# Designing a minibinder against YoeB

The starting design is an 86-residue minibinder that lays a β-sheet against YoeB, a putative mRNA interferase from Bacteroidota. All structures and binding outcomes here come from computation, and none has been measured.

Target sequence: MEVIYSEKAQKDREFWKKSGNKAIMNKISALIEDIQLHPYEGLGKPEQLKHQLSGRWSRRINKEHRIIYKVTEENTIEILDILSLKGHYE

Starting binder: NYFTPIPPKFTAKAFEILLKEAEKRGMLVNAKDGEAELRKGDFIVFLDLDEKTKEAEVLVISKNKEVLEKATELMKELVEYAKENQ

Predicted complex (target, then binder):
Amino acid sequence: MEVIYSEKAQKDREFWKKSGNKAIMNKISALIEDIQLHPYEGLGKPEQLKHQLSGRWSRRINKEHRIIYKVTEENTIEILDILSLKGHYE
Amino acid sequence: NYFTPIPPKFTAKAFEILLKEAEKRGMLVNAKDGEAELRKGDFIVFLDLDEKTKEAEVLVISKNKEVLEKATELMKELVEYAKENQ
Repeated sequence: MEVIYSEKAQKDREFWKKSGNKAIMNKISALIEDIQLHPYEGLGKPEQLKHQLSGRWSRRINKEHRIIYKVTEENTIEILDILSLKGHYE
Repeated sequence: NYFTPIPPKFTAKAFEILLKEAEKRGMLVNAKDGEAELRKGDFIVFLDLDEKTKEAEVLVISKNKEVLEKATELMKELVEYAKENQ
């Protein structure tokens, strides 16, 4: 599936790049590839978000951070957030 | 990159045993609060344990597919060792 990044997600990618943590960048890349292959199952404990965030999904980067994304009606993966804090979307 | 997830059922003791074995092999980069990073040559491993559910994620990553396959086999062996000794 094609992947697009929101303005927020683009800034989050730059944050991670500037952090110098290449290992976590590799993990983020693996999570995004897994989302493209099967957006609703697999790596990082996929979880559908509820209420005002309905239609959105999360994948776990570590204890502190999540990737937030959705599948558009055009069958495109939109990455919304790569720096989301644990618990803000529960 | 190529990656392989290995999702074992782990106790905290099994996780500790895995980390000790990784440290003996010179692979342990850091560990904190049920998370760890391992590294050796051309592969990286991320470890994550959820103690409440006893679900762990062992994620092996490499730029080289052959290295990934060998590292995955190694990590499967370490996972089994830790499970047997928990």

The binder's F3, I44, F46 and I61 rest along a target helix, between A23 and D34, while its N1 hydrogen-bonds to the target's N26. Binder E57 and L59 meet target L43 in a nearby loop. Binder D48 and D50 form salt bridges with target R60 and K45 respectively, and binder D33 and E35 reach target K63.

Each trial alters the best design so far, called the reference, and is compared with it.

## The helix-facing surface

Trial 1. What does F3→I do in the binder's first strand?

Result: Computed binding goes down. F3 lies against the target's A30, E33, D34 and L43, whereas the isoleucine variant cannot be placed reliably on the target. A broad, flat ring probably spans this patch better than a short, branched side chain.

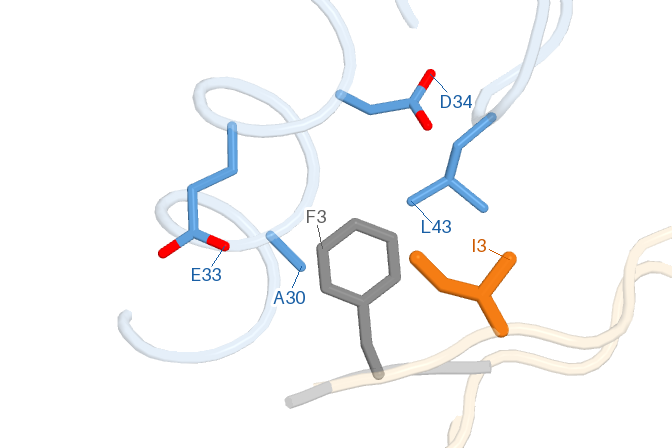
F3→I, overlaid on the earlier design's pose near A30, E33, D34 and L43, with the old side chain gray, the new one orange and target residues blue. The close-ups each come from a single predicted structure, whose polar contacts are dashed; the text follows the consensus of the predictions, so the two can differ.

Trial 2. How does the binder fare with F46→E in strand 4?

Result: Predicted affinity falls sharply. F46 covers the target's A23 and K27, and with glutamate the binding pose becomes uncertain. A lysine may seem to invite an acid, but its long hydrocarbon stem also offers a nonpolar surface, which the ring likely uses.

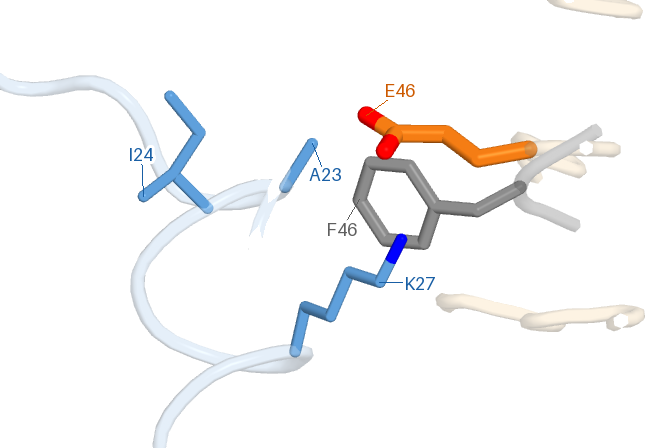
F46→E beside target A23, I24 and K27.

Trial 3. What follows from T4→V/I44→V, in strands 1 and 4?

Result: The pair scores below the reference. T4 has no lasting target contact, I44 touches target A23, and the variant yields no dependable pose. Valine may be too short to reach that small alanine, but the two swaps cannot be judged separately.

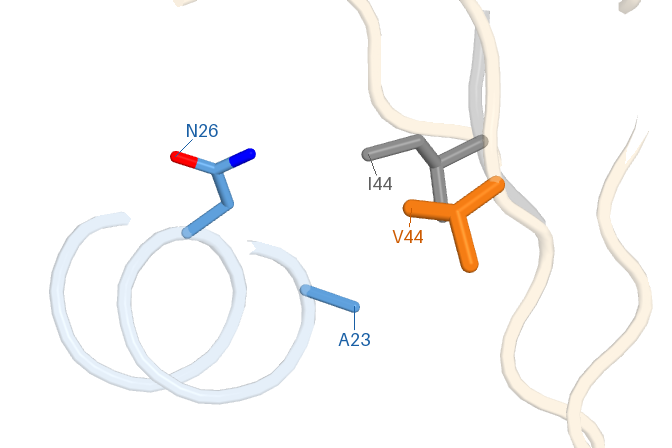
I44→V near target A23 and N26.

Trial 4. What about N1→Q, at the tip of the binder chain?

Result: Predicted affinity rises, and Q1 is carried forward. Asparagine hydrogen-bonds to the target's N26; glutamine bonds to that residue's backbone and also nestles against it. The extra methylene plausibly gives the same amide a more useful reach.

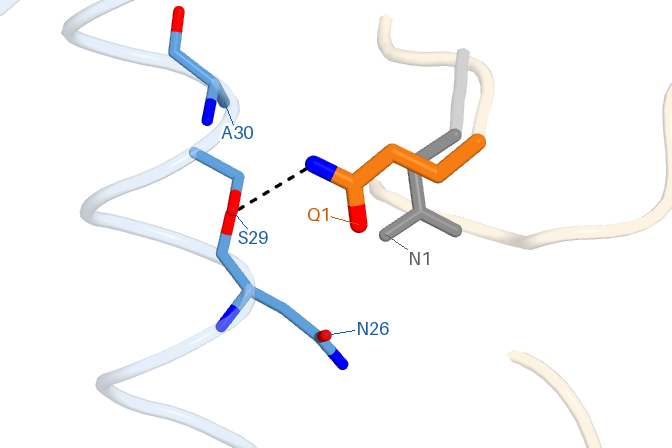
N1→Q beside target N26, S29 and A30.

Trial 5. Does I44→L in strand 4 make a difference?

Result: This design is superior by the score and becomes the reference. Both residues contact target A23, and elsewhere the binder's F3 picks up a contact with target D34 that comes and goes between models. Leucine is the same size as isoleucine but branches farther from the backbone, which may fit the helix surface better.

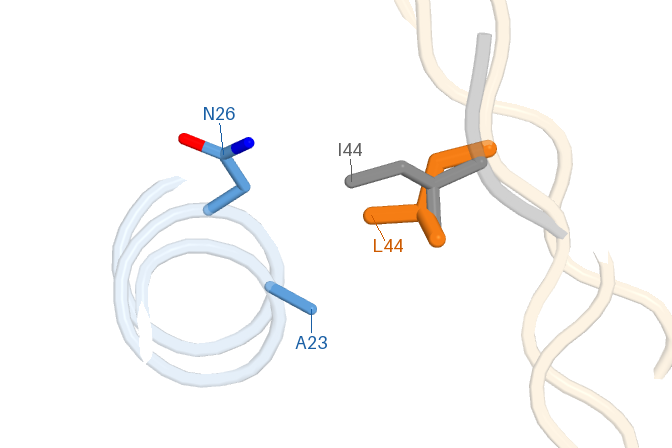
I44→L near target A23 and N26.

## Strand 2 and the N-terminal segment

Trial 6. What happens with N30→K in the binder's second strand?

Result: The variant comes out ahead in the prediction, so K30 stays. Neither asparagine nor lysine keeps a contact with the target here, and the contacts do not explain the gain.

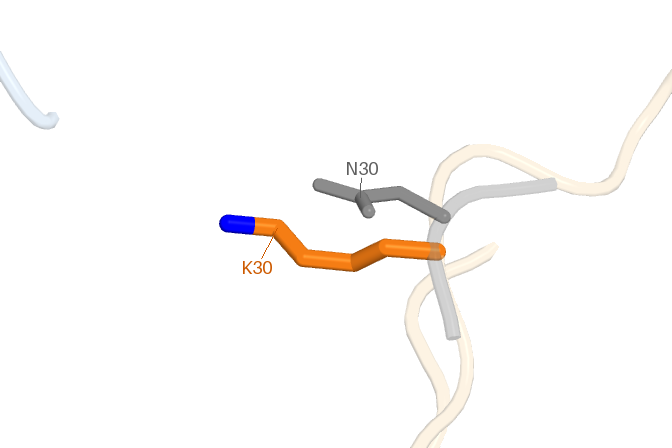
N30→K, with no target residue close enough to be drawn.

Trial 7. Where does F3→Y/P7→Y, in strand 1 and the following loop, leave the design?

Result: Computed binding goes up, and both tyrosines join the reference. Y3 retains the ring's contacts with target A30, E33 and L43, and it both touches and hydrogen-bonds to D34. Y7 only grazes target G42 and L43, where P7 had no regular contact. A hydroxyl meeting an aspartate is an appealing explanation, but this trial cannot assign the gain to either swap.

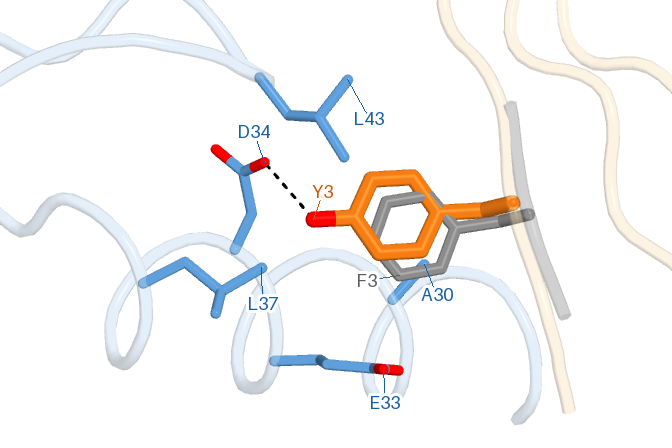
F3→Y among target A30, E33, D34, L37 and L43.

## Charges on the sheet

Trial 8. How does D48→A/E57→K, in strands 4 and 5, turn out?

Result: The variant scores far below the reference. Binder D48 pairs with target R60, while E57 touches target L43 and hydrogen-bonds to the backbone of G44. After the swaps, no trustworthy pose emerges. Removing two acids and adding a lysine near the target's K45 and R60 likely spoils the charge match, though each swap's share is unknown.

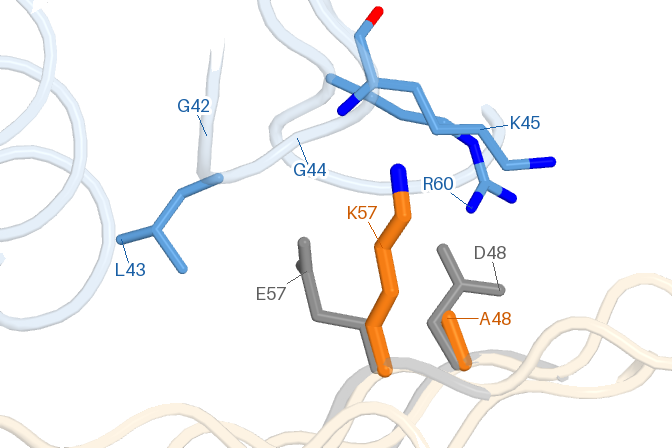
D48→A/E57→K, overlaid on the earlier design's pose near target G42, L43, G44, K45 and R60.

Trial 9. And R39→M, in strand 3?

Result: Predicted affinity is essentially unchanged, and R39 is retained. The arginine merely brushes target A23, and methionine holds no contact at all. Charge at this marginal position seems to matter little.

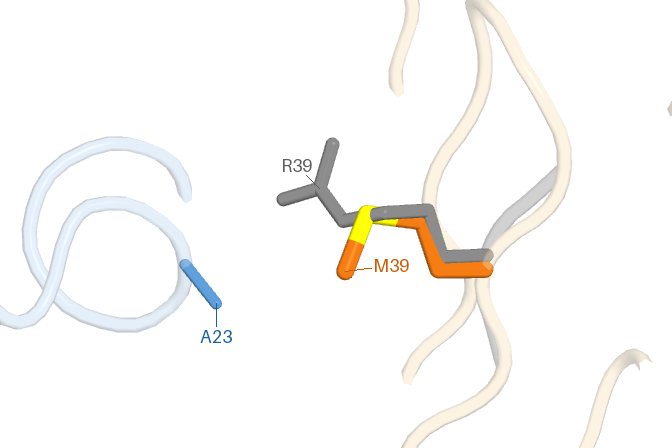
R39→M near target A23.

## The proline in strand 1

Trial 10. What is the effect of P5→L?

Result: Computed binding goes down steeply. P5 rests on target L43, but leucine loses that contact, and its neighbours rearrange. Binder Y2 now meets target A30 and hydrogen-bonds to D34, while Y3 leaves A30 and E33 and Q1 loses its bond to the N26 backbone. Proline restricts the backbone, so it may hold this segment in position.

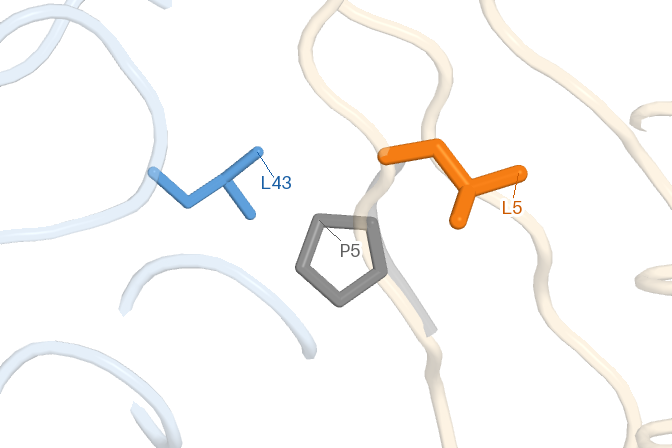
P5→L beside target L43.

Trial 11. How does P5→M compare with the reference?

Result: It is far inferior by the score. Methionine does preserve the contact with target L43, but the binder's Y3 loses its own. Both replacements are nonpolar and both disturb Y3, which suggests that proline's compact, rigid shape matters more than simply touching L43.

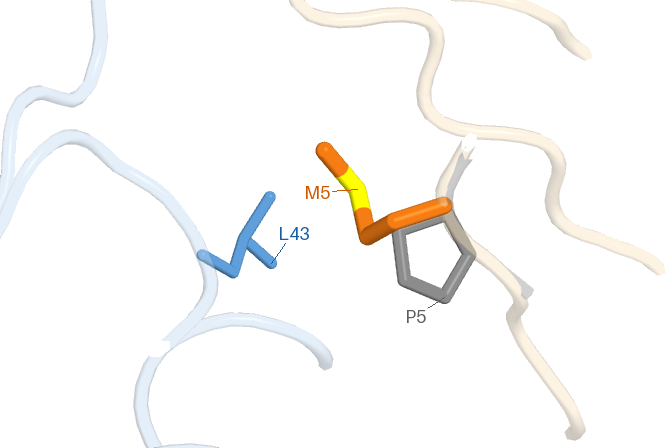
P5→M beside target L43.

## Strand 5 and the rim

Trial 12. What does E57→M bring to strand 5?

Result: The design comes out behind in the prediction. Methionine makes only a faint contact with target L43 and cannot reproduce glutamate's hydrogen bond to the G44 backbone. The salt bridge from binder D48 to target R60 also disappears. Despite the nearby leucine, this spot appears to need a good hydrogen-bond acceptor.

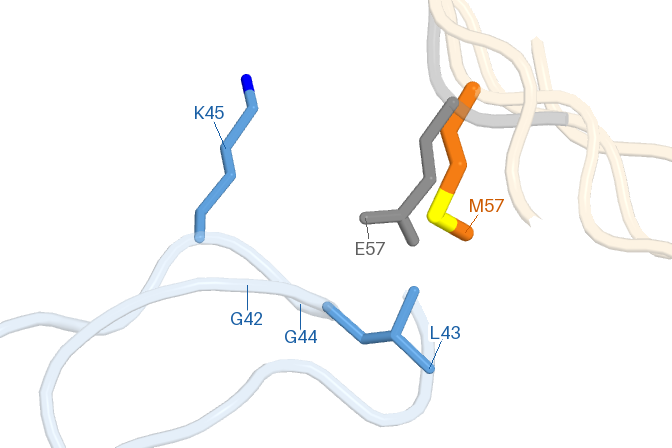
E57→M against target G42, L43, G44 and K45.

Trial 13. What comes of K32→R in strand 2?

Result: The variant scores level with the reference, which keeps K32. Lysine has no persistent partner, whereas arginine forms a salt bridge with target E64. An ion pair at the rim may earn little because water competes for both charges.

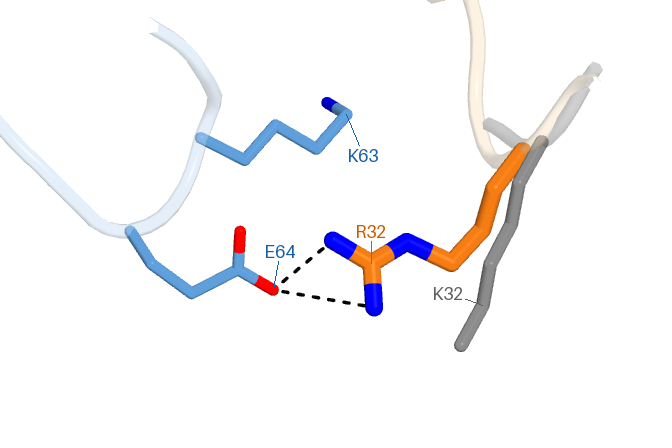
K32→R near target K63 and E64.

Trial 14. How does E57→D fare in strand 5?

Result: Computed binding holds about steady, and E57 remains. Aspartate keeps the contact with target L43 and the bond to the G44 backbone. It also forms a salt bridge with target K45, as binder D50 loses its bridge to that lysine. Binder Y7 settles against G42 and L43, hydrogen-bonding to the latter's backbone, while L59 loses target K27. These exchanges may cancel, and either acid seems to serve here.

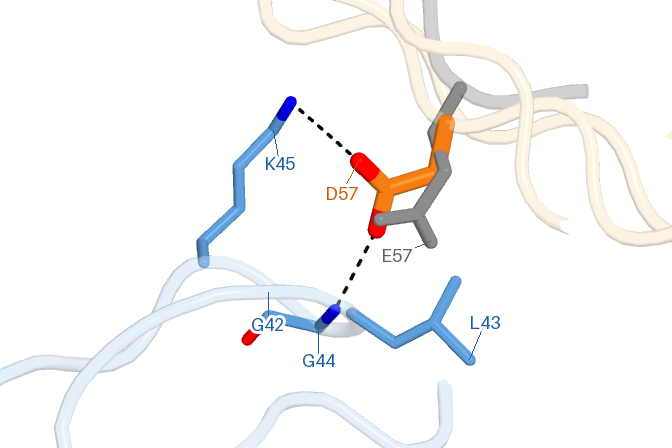
E57→D against target G42, L43, G44 and K45.

Trial 15. What about Y7→H, in the loop after strand 1?

Result: Predicted affinity stays about the same, so Y7 is kept. Histidine gives up tyrosine's light touch on target G42 and L43, and binder P5 also loses contact with L43. Tyrosine itself therefore seems dispensable here. That hints at Y3 as the source of the gain in trial 7, although removing P7 could also have helped.

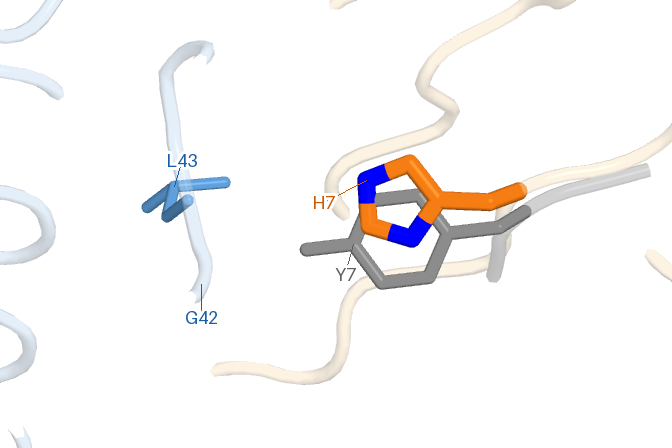
Y7→H near target G42 and L43.

Trial 16. What does reversing a charge with K32→E do in strand 2?

Result: The prediction is roughly a tie, and the reference stands. Glutamate just skims target K63, where lysine had no stable contact. With lysine, arginine and glutamate all faring alike, this position appears indifferent to the sign of its charge.

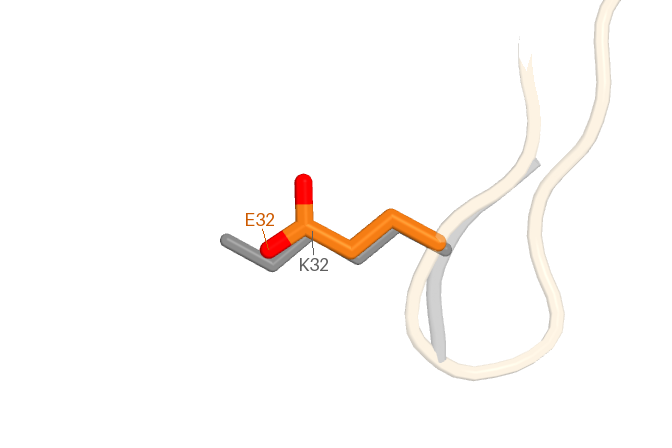
K32→E, with no target residue close enough to be drawn.

## The whole interface

The best design is the one from trial 7, carrying N1→Q/F3→Y/P7→Y/N30→K/I44→L. It scores far above the starting design, and its interface is predicted with confidence.

Final binder: QYYTPIYPKFTAKAFEILLKEAEKRGMLVKAKDGEAELRKGDFLVFLDLDEKTKEAEVLVISKNKEVLEKATELMKELVEYAKENQ

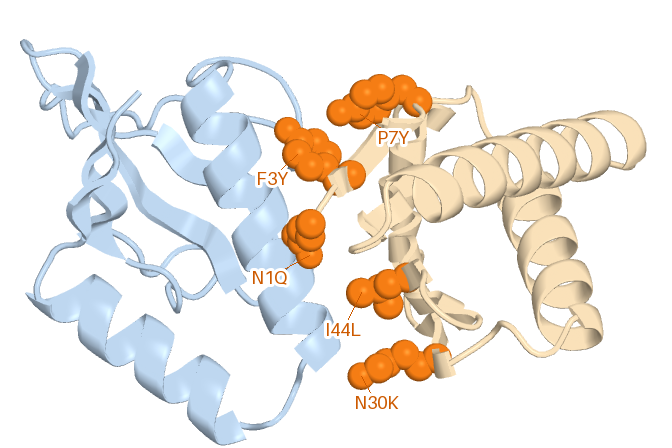
The final complex, with the target pale blue, the binder pale orange and the side chains that differ from the start as orange spheres.

Along the target's helix, the predictions favor an aromatic ring at binder position 3, where tyrosine also bonds to D34, and phenylalanine at 46, over A23 and K27. They prefer leucine at 44 against A23 and glutamine at 1 for N26. Proline at 5 appears to keep the N-terminal segment seated. Binder L59 and I61 extend the nonpolar surface, though neither was varied.

Toward the target's basic side, the predictions favor acids. Glutamate or aspartate at binder position 57 engages the G44 backbone. In the final model, binder E35 and D48 pair with target R60, D50 pairs with K45, and D33 and E35 hold K63, although none of these four was tested alone. Lysine at 30 is favored for no evident reason, while positions 7, 32 and 39 tolerate the alternatives tried in them.

The predictions argue against trading the ring at 3 for a branched side chain, putting an acid at 46, replacing P5 with a larger nonpolar residue, or removing the acid at 57, whether alone or together with D48.